# A nanobody interface on a type I restriction-modification specificity domain

The surface covered by the nanobody combined loops, short strands and helical segments, and mixed charged side chains with hydrophobic ones. It belonged to a type I restriction modification DNA specificity domain-containing protein from Bacillota. All structures and binding effects here were computed, and none was measured.

Target sequence: MKMIKLCDLASYINGYAFKPEDRGDVGLPIIRIQDLTGNAHDLGFYNGEYPPKIEINNGDVLISWSASLGVYVWNRGKALLNQHIFKVVFDKEHIDKNYFVYALMCKLSEMKTKNSWCNYETYYKKRL

Starting nanobody: QVQLVESGGGLVQAGGSLRLSCAASGFTISTKNMWWYRQAPGKEREWVAAINSDGSRTWYADSVKGRFTISRDNAKNTVYLQMNSLKPEDTAVYYCNVSLQESGVLLVSYWGQGTQVTVSA

Computed backbone of the complex, before any changes:
């Protein structure tokens, strides 16, 4: 078992910087931090072109590291990720998603900087 | 134990109406946004309607806007979907959904078992 940085386990895709005029009543839901907590007063939708990388689907792991630090497993269908929420892409190490979520939750209380969060290390047993 | 139970589905002719109910237990819906989804055979589950915690805002997919109405009764811990002017393309299993924060920062989504709606031509 060895320590490995979160940045070396996966890629982290930032959401899109949607402007107020982008938010309407038609199209795919735009997911902000308050939408992840289930307590948003208003919802916003987007009916335009978008970079494919900000699309989220069921099973995607999402991370917020701003004022509302959290880990989320998305399961409310196709949606669009707003800026400052990160989609985890498991394109580096072969890691169990559930273990990754657990490991990240254990590290959130230790994180001190918003811009360097993925430099934190966790235990991972790599199988060759 | 968090549970959502949908009811009120059935067979109805095109142009007809149905009212779905989603009874929640194990949590109170009064502080939560609530959602309806549907899934037709061979298709991905799709969003239908949403309502915020106090019911002051509602949202609908384009395909149902003007025909479906989501509502809530927080005292009965229940969410409703009134479906009017039903079309054969509304045929699906209908699910209600809530997301709850567990274990600090982990958000977990809960789904009911669904209720079948079948609209005949």
């Amino acid at each position: 078992m060895k320590m490995i940085k979160l940045c070396d386990l996966a890629s982290y895709i930032n959401g899109y910087a949607f402007k107020p005029e982008d938010r309407g009543d038609v199209g795919l839901p735009i997911i902000r931090i308050q939408d992840l907590t289930g307590n948003a007063h208003d919802l916003g939708f987007y009916n335009g072109e978008y970079p494919p990388k900000i699309e989220i689907n069921n099973g995607d792991v999402l991370i917020s590291w701003s004022a509302s630090l959290g880990v989320y497993v998305w399961n409310r269908g196709k949606a669009l990720l707003n800026q400052h929420i990160f989609k985890v892409v498991f394109d580096k190490e072969h890691i169990d998603k559930n273990y990754f979520v657990y490991a990240l939750m254990c590290k959130l209380s230790e994180m001190k900087t918003k811009n360097s969060w993925c430099n934190y290390e966790t235990y991972y047993k790599k199988r060759l | 134990q968090v549970q959502l139970v949908e009811s009120g589905g059935g067979l109805v002719q095109a142009g007809g109406s149905l009212r779905l109910s989603c009874a929640a237990s194990g949590f109170t819906i009064s502080t939560k946004n609530m959602w309806w989804y549907r899934q037709a055979p061979g298709k991905e589950r799709e969003w239908v309607a949403a309502i915020n915690s106090d019911g002051s805002r509602t949202w609908y997919a384009d395909s149902v806007k003007g025909r479906f109405t989501i509502s809530r009764d927080n005292a009965k811990n229940t969410v409703y979907l009134q479906m009017n002017s039903l079309k054969p393309e509304d045929t699906a299993v209908y699910y209600c959904n809530v997301s709850l924060q567990e274990s600090g920062v982990l958000l977990v989504s809960y789904w009911g078992q669904g209720t079948q709606v079948t609209v005949s031509a």

Residues are numbered sequentially along each chain, without an antibody numbering scheme. Each step applied one or more swaps to the incumbent, the best design up to that point. The starting nanobody had no reliably modelled pose.

## The CDR1 and CDR3 loops

Step 1 put arginine in place of Lys32 in CDR1, and predicted affinity was essentially unchanged. The positive charge was preserved, but neither version docked convincingly, so there were no contacts to compare. The starting design remained the incumbent.

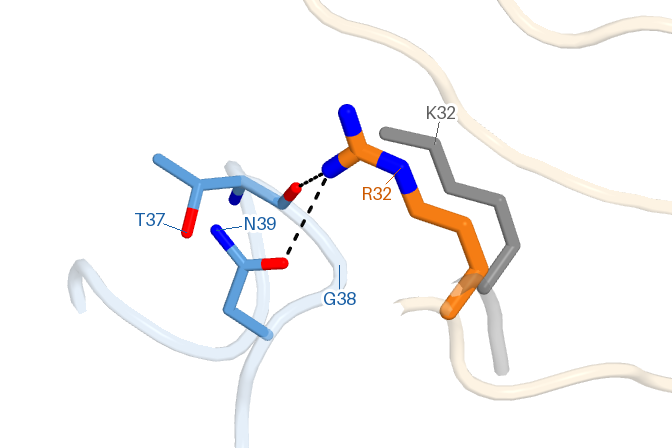
Arginine (new, orange) in place of binder Lys32 (old, gray), with target Thr37, Gly38 and Asn39 (blue). Dashes in these pictures mark polar contacts in a single prediction; the text goes by what most predictions agree on, which may be fewer bonds.

Lysine in place of Gln101 in CDR3, at step 2, brought a large predicted gain and was carried forward. A credible pose emerged, yet the lysine only grazed target Thr37 and Ser68. Such light contact did not explain the size of the effect.

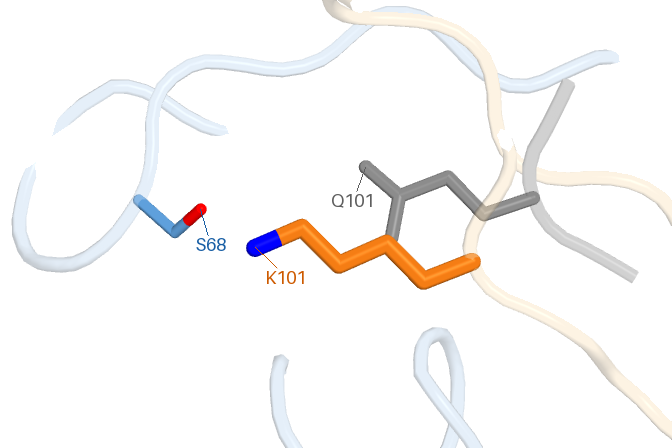
Lysine in place of binder Gln101, with target Ser68.

Step 3 combined arginine in place of Lys32 with alanine in place of both Ser99 and Ser109 in CDR3, and was strongly disfavored by the calculation. In the incumbent, Lys32 hydrogen-bonded to target Asn39 and the backbone of target Thr37. Ser99 bonded to target Arg76, while Ser109 bonded to target Asn75 and rested against Arg76. The variant had no dependable pose, and no single swap could be blamed.

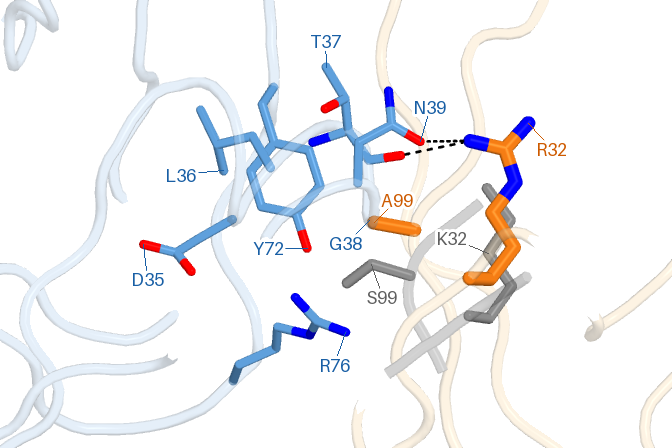
Alanine in place of binder Ser99 and arginine in place of Lys32, with target Asp35 to Asn39, Tyr72 and Arg76.

## CDR2 and the neighboring loops

Step 4 introduced leucine in place of Asn52 in CDR2, threonine in place of Ser99 and tyrosine in place of Val105 in CDR3. The set was expected to reduce affinity and was dropped. Leu52 lay against target His41 and Asp42, but could not make the asparagine's hydrogen bond to the His41 backbone. Thr99 only brushed target Leu36, Thr37 and Arg76, without the serine's bond.

Tyr105 kept the backbone pairing with target Val71 and the packing on target Leu69 and Leu108, but exchanged target Met105 for target Ser109. Elsewhere, binder Arg57 gained a salt bridge and binder Trp59 a hydrogen bond, both to target Asp25. These gains apparently did not offset the losses.

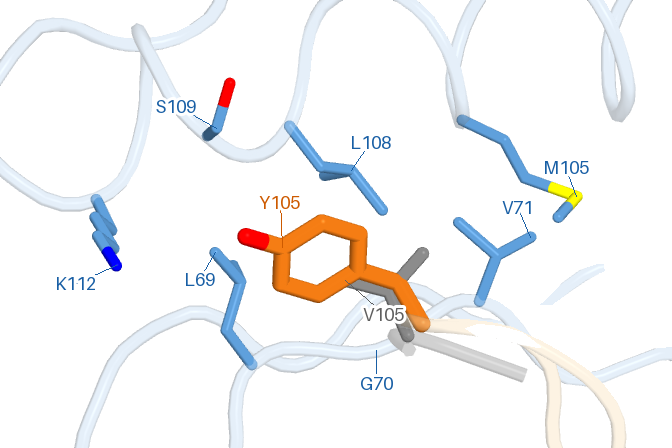
Tyrosine in place of binder Val105, with target Leu69 to Val71, Met105, Leu108, Ser109 and Lys112.

At step 5, alanine in place of Ser99 was tested alone and gave a large predicted loss. The hydroxyl that bonded to target Arg76 was gone, and the pose became uncertain. This incumbent may have depended on that bond.

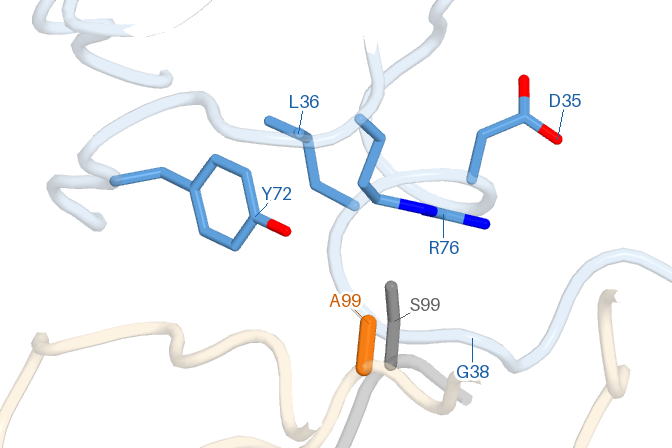
Alanine in place of binder Ser99, with target Asp35, Leu36, Gly38, Tyr72 and Arg76.

Step 6 placed serine in place of Ala50 and proline in place of Arg57 in CDR2, with isoleucine in place of Leu106 in CDR3. This was predicted to destabilize the complex severely, and no clear pose remained. Ala50 had lightly touched target Leu43, Arg57 had formed a salt bridge with target Asp42, and Leu106 had lain against target Met105. Proline cannot form that bridge, a plausible cost, although the swaps were not separated.

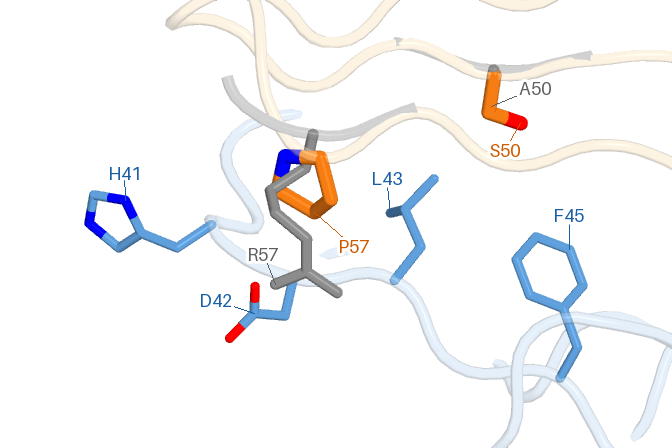
Proline in place of binder Arg57 and serine in place of Ala50, laid onto the earlier pose, with target His41, Asp42, Leu43 and Phe45.

For step 7, with tyrosine in place of Asn33 in CDR1, asparagine in place of Arg57 and proline in place of Asn97 in CDR3, the predicted loss was again large. Asn33 had hydrogen-bonded to the backbone of target Gly38 and Ala40, and Asn97 had contacted target Arg76. The variant could not be placed reliably. Added bulk at 33, lost charge at 57 or a constrained backbone at 97 could each have contributed.

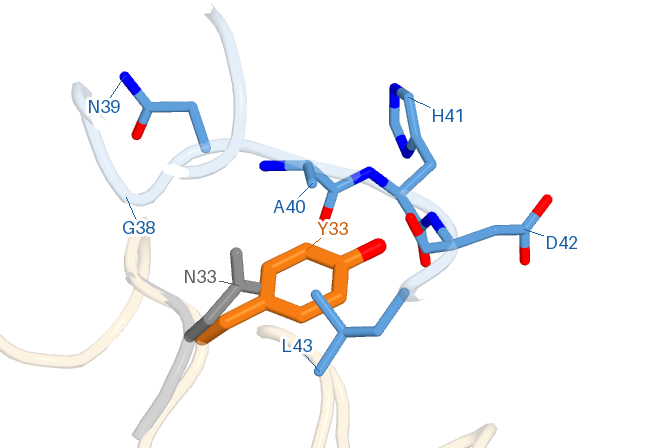
Tyrosine in place of binder Asn33, laid onto the earlier pose, with target Gly38 to Leu43.

## CDR3 and the adjacent CDR1 contact

Alanine in place of Ser109, alone in step 8, was expected to reduce affinity sharply. The serine had bonded to target Asn75 and leaned on Arg76, and without it no convincing pose was found. Its hydroxyl may have mattered in this incumbent.

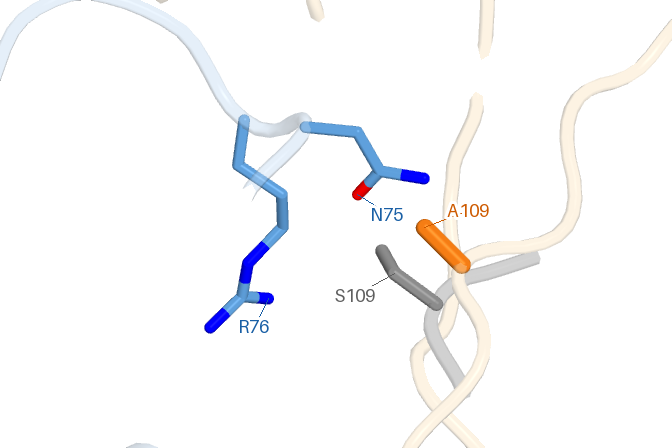
Alanine in place of binder Ser109, with target Asn75 and Arg76.

In step 9 the calculation heavily disfavored glycine in place of Leu106, and the pose was lost. Glycine offers no side chain to cover target Met105 and makes a loop more flexible, either of which could have been responsible.

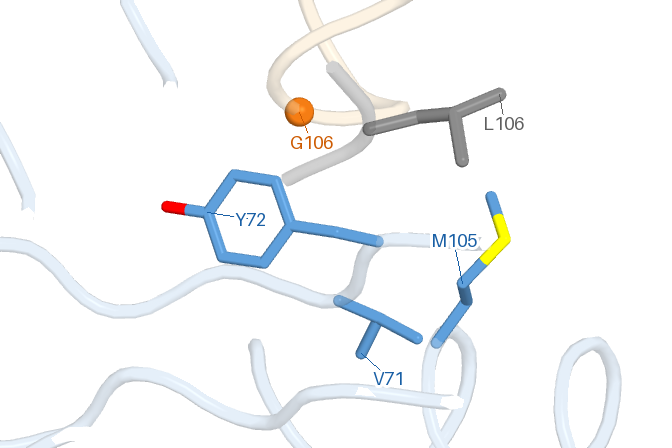
Glycine in place of binder Leu106, laid onto the earlier pose, with target Val71, Tyr72 and Met105.

Step 10, glutamine in place of Lys32, was predicted to destabilize the complex greatly. Glutamine can donate hydrogen bonds, but it is shorter and uncharged, and the variant did not dock with any certainty. Lysine's reach and charge probably suited target Asn39 and the Thr37 backbone better.

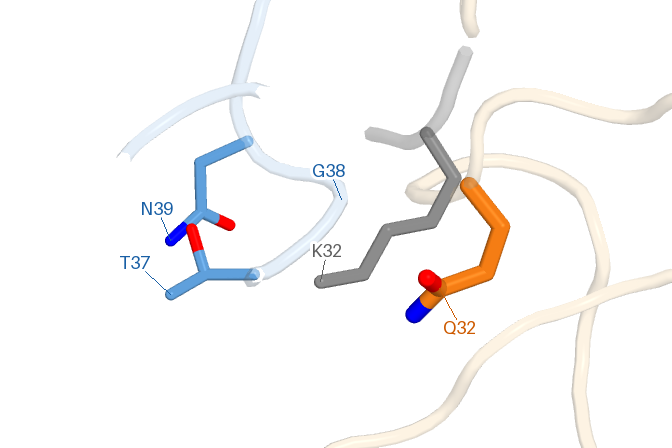
Glutamine in place of binder Lys32, with target Thr37, Gly38 and Asn39.

Step 11 put alanine in place of Ser99, Leu107 and Ser109 together. This was expected to enhance affinity, and it became the incumbent. Ala99 gave up the bond to target Arg76 and sat lightly against that residue and target Asp35 to Gly38. Ala107 kept the leucine's contact with target Tyr72 but released Leu36 and Thr37. Ala109 still rested on target Arg76 and bonded to Asn75 through its own backbone.

In the binder's framework, Trp111 gained a hydrogen bond to the backbone of target Asn75, while Tyr37 stopped packing against Arg76. Binder Trp59 gained a bond to target Asp25. Since the swaps at 99 and 109 had each been disfavored alone, a smaller residue at 107 may have let the loop settle differently. The swap at 107 was never tested by itself.

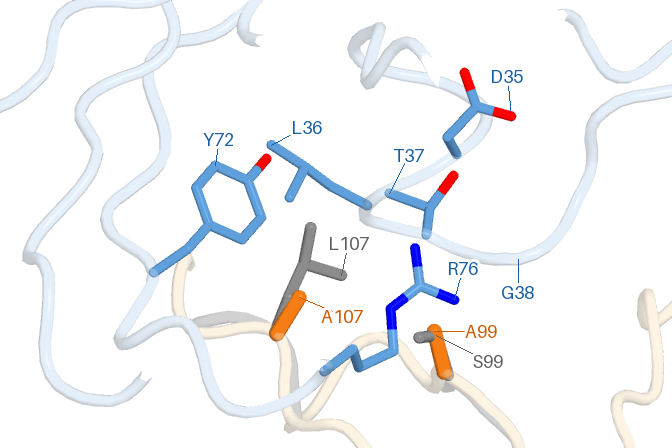
Alanine in place of binder Leu107 and Ser99, with target Asp35 to Gly38, Tyr72 and Arg76.

Step 12 restored serine in place of Ala99, for a large predicted loss. The serine now bonded to the backbone of target Leu36 instead of to Arg76. Binder Trp35 lost contact with target Pro29, and binder Val105 moved from target Met105 to Leu69, while binder Tyr37 regained its packing on Arg76. The new bond may have come at the cost of fit elsewhere. The preference at position 99 had thus reversed once positions 107 and 109 held alanine.

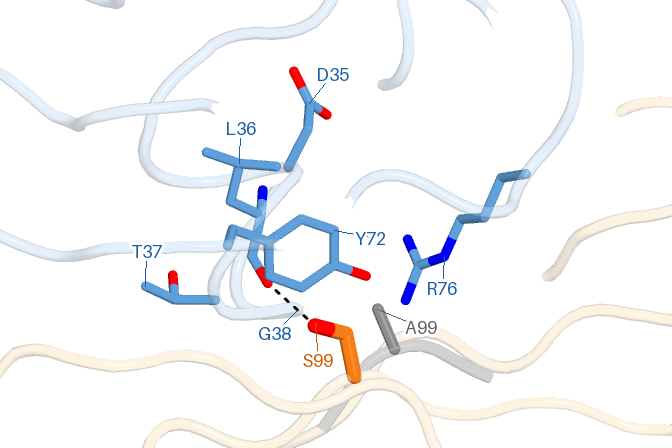
Serine in place of binder Ala99, with target Asp35 to Gly38, Tyr72 and Arg76.

## Hydrophobic and charged contacts across the loops

Lysine in place of Leu106, at step 13, was strongly disfavored by the calculation and left no trustworthy pose. Lysine is long enough to reach target Met105, but its charged tip is a poor match for a nonpolar partner. Together with the glycine result, this suggested a need for hydrophobic bulk.

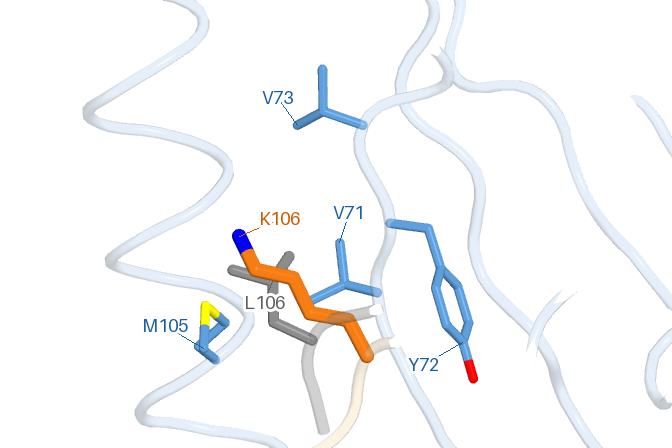
Lysine in place of binder Leu106, with target Val71, Tyr72, Val73 and Met105.

In step 14, isoleucine in place of Arg57 was expected to reduce affinity greatly. It could not form the salt bridge to target Asp42, and the pose became indeterminate. This isolated swap supported the inference that the acidic loop needed a positive partner.

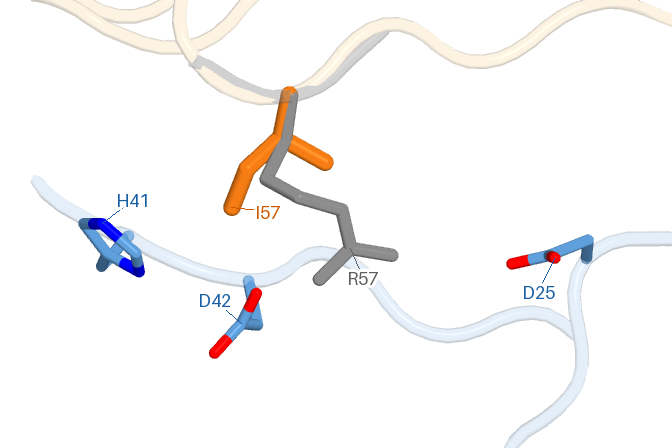
Isoleucine in place of binder Arg57, laid onto the earlier pose, with target Asp25, His41 and Asp42.

Step 15 joined serine in place of Lys32, methionine in place of Ser56 in CDR2 and aspartate in place of Ala99, with a large predicted loss and no secure pose. Serine was probably too short to reproduce the lysine's bonds to target Thr37 and Asn39. Ser56 had only skimmed target His41. Aspartate brought a charge near target Arg76, but also near the like-charged Asp35. The individual effects were unresolved.

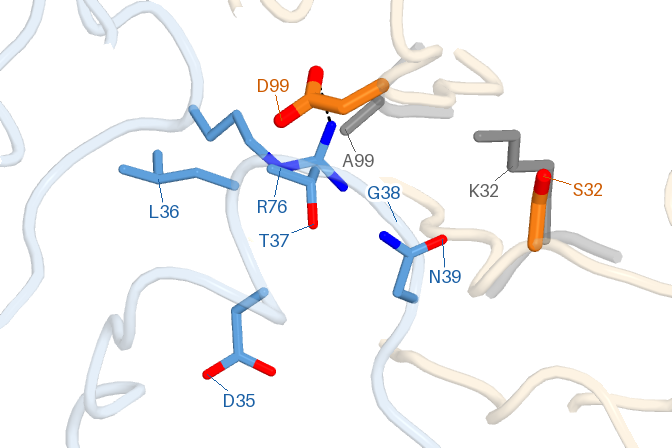
Aspartate in place of binder Ala99 and serine in place of Lys32, with target Asp35 to Asn39 and Arg76.

## The assembled interface

The best design was that of step 11, with Lys101, Ala99, Ala107 and Ala109. The calculation favored it far above the start, although its interface was modelled with only moderate confidence.

Final nanobody: QVQLVESGGGLVQAGGSLRLSCAASGFTISTKNMWWYRQAPGKEREWVAAINSDGSRTWYADSVKGRFTISRDNAKNTVYLQMNSLKPEDTAVYYCNVALKESGVLAVAYWGQGTQVTVSA

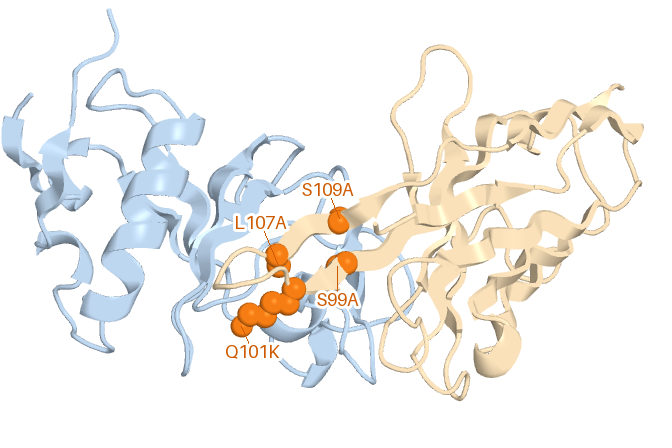
The final complex, with the target pale blue, the binder pale orange and the side chains that differ from the start as orange spheres.

The predictions favored a binder with Lys32 bonding to target Thr37 and Asn39, positive Arg57 opposite target Asp42, and hydrophobic Leu106 against target Met105. Lys101 was also favored, for reasons its contacts left unclear. Small alanines at 99, 107 and 109 were preferred as a set, beside target Leu36, Tyr72, Asn75 and Arg76.

Other modelled contacts were not tested individually. Binder Trp35, Trp47 and Trp59 covered the hydrophobic patch of target Pro29, Leu43 and Phase-adjacent Phe45. Binder Asn33, Asn52, Tyr37 and Trp111 hydrogen-bonded to the target's backbone, and binder Val105 paired with target Val71 while packing on target Met105 and Leu108.

The predictions argued against removing the charge at 32 or 57, placing glycine or lysine at 106, and changing 99 or 109 without regard to the rest of CDR3.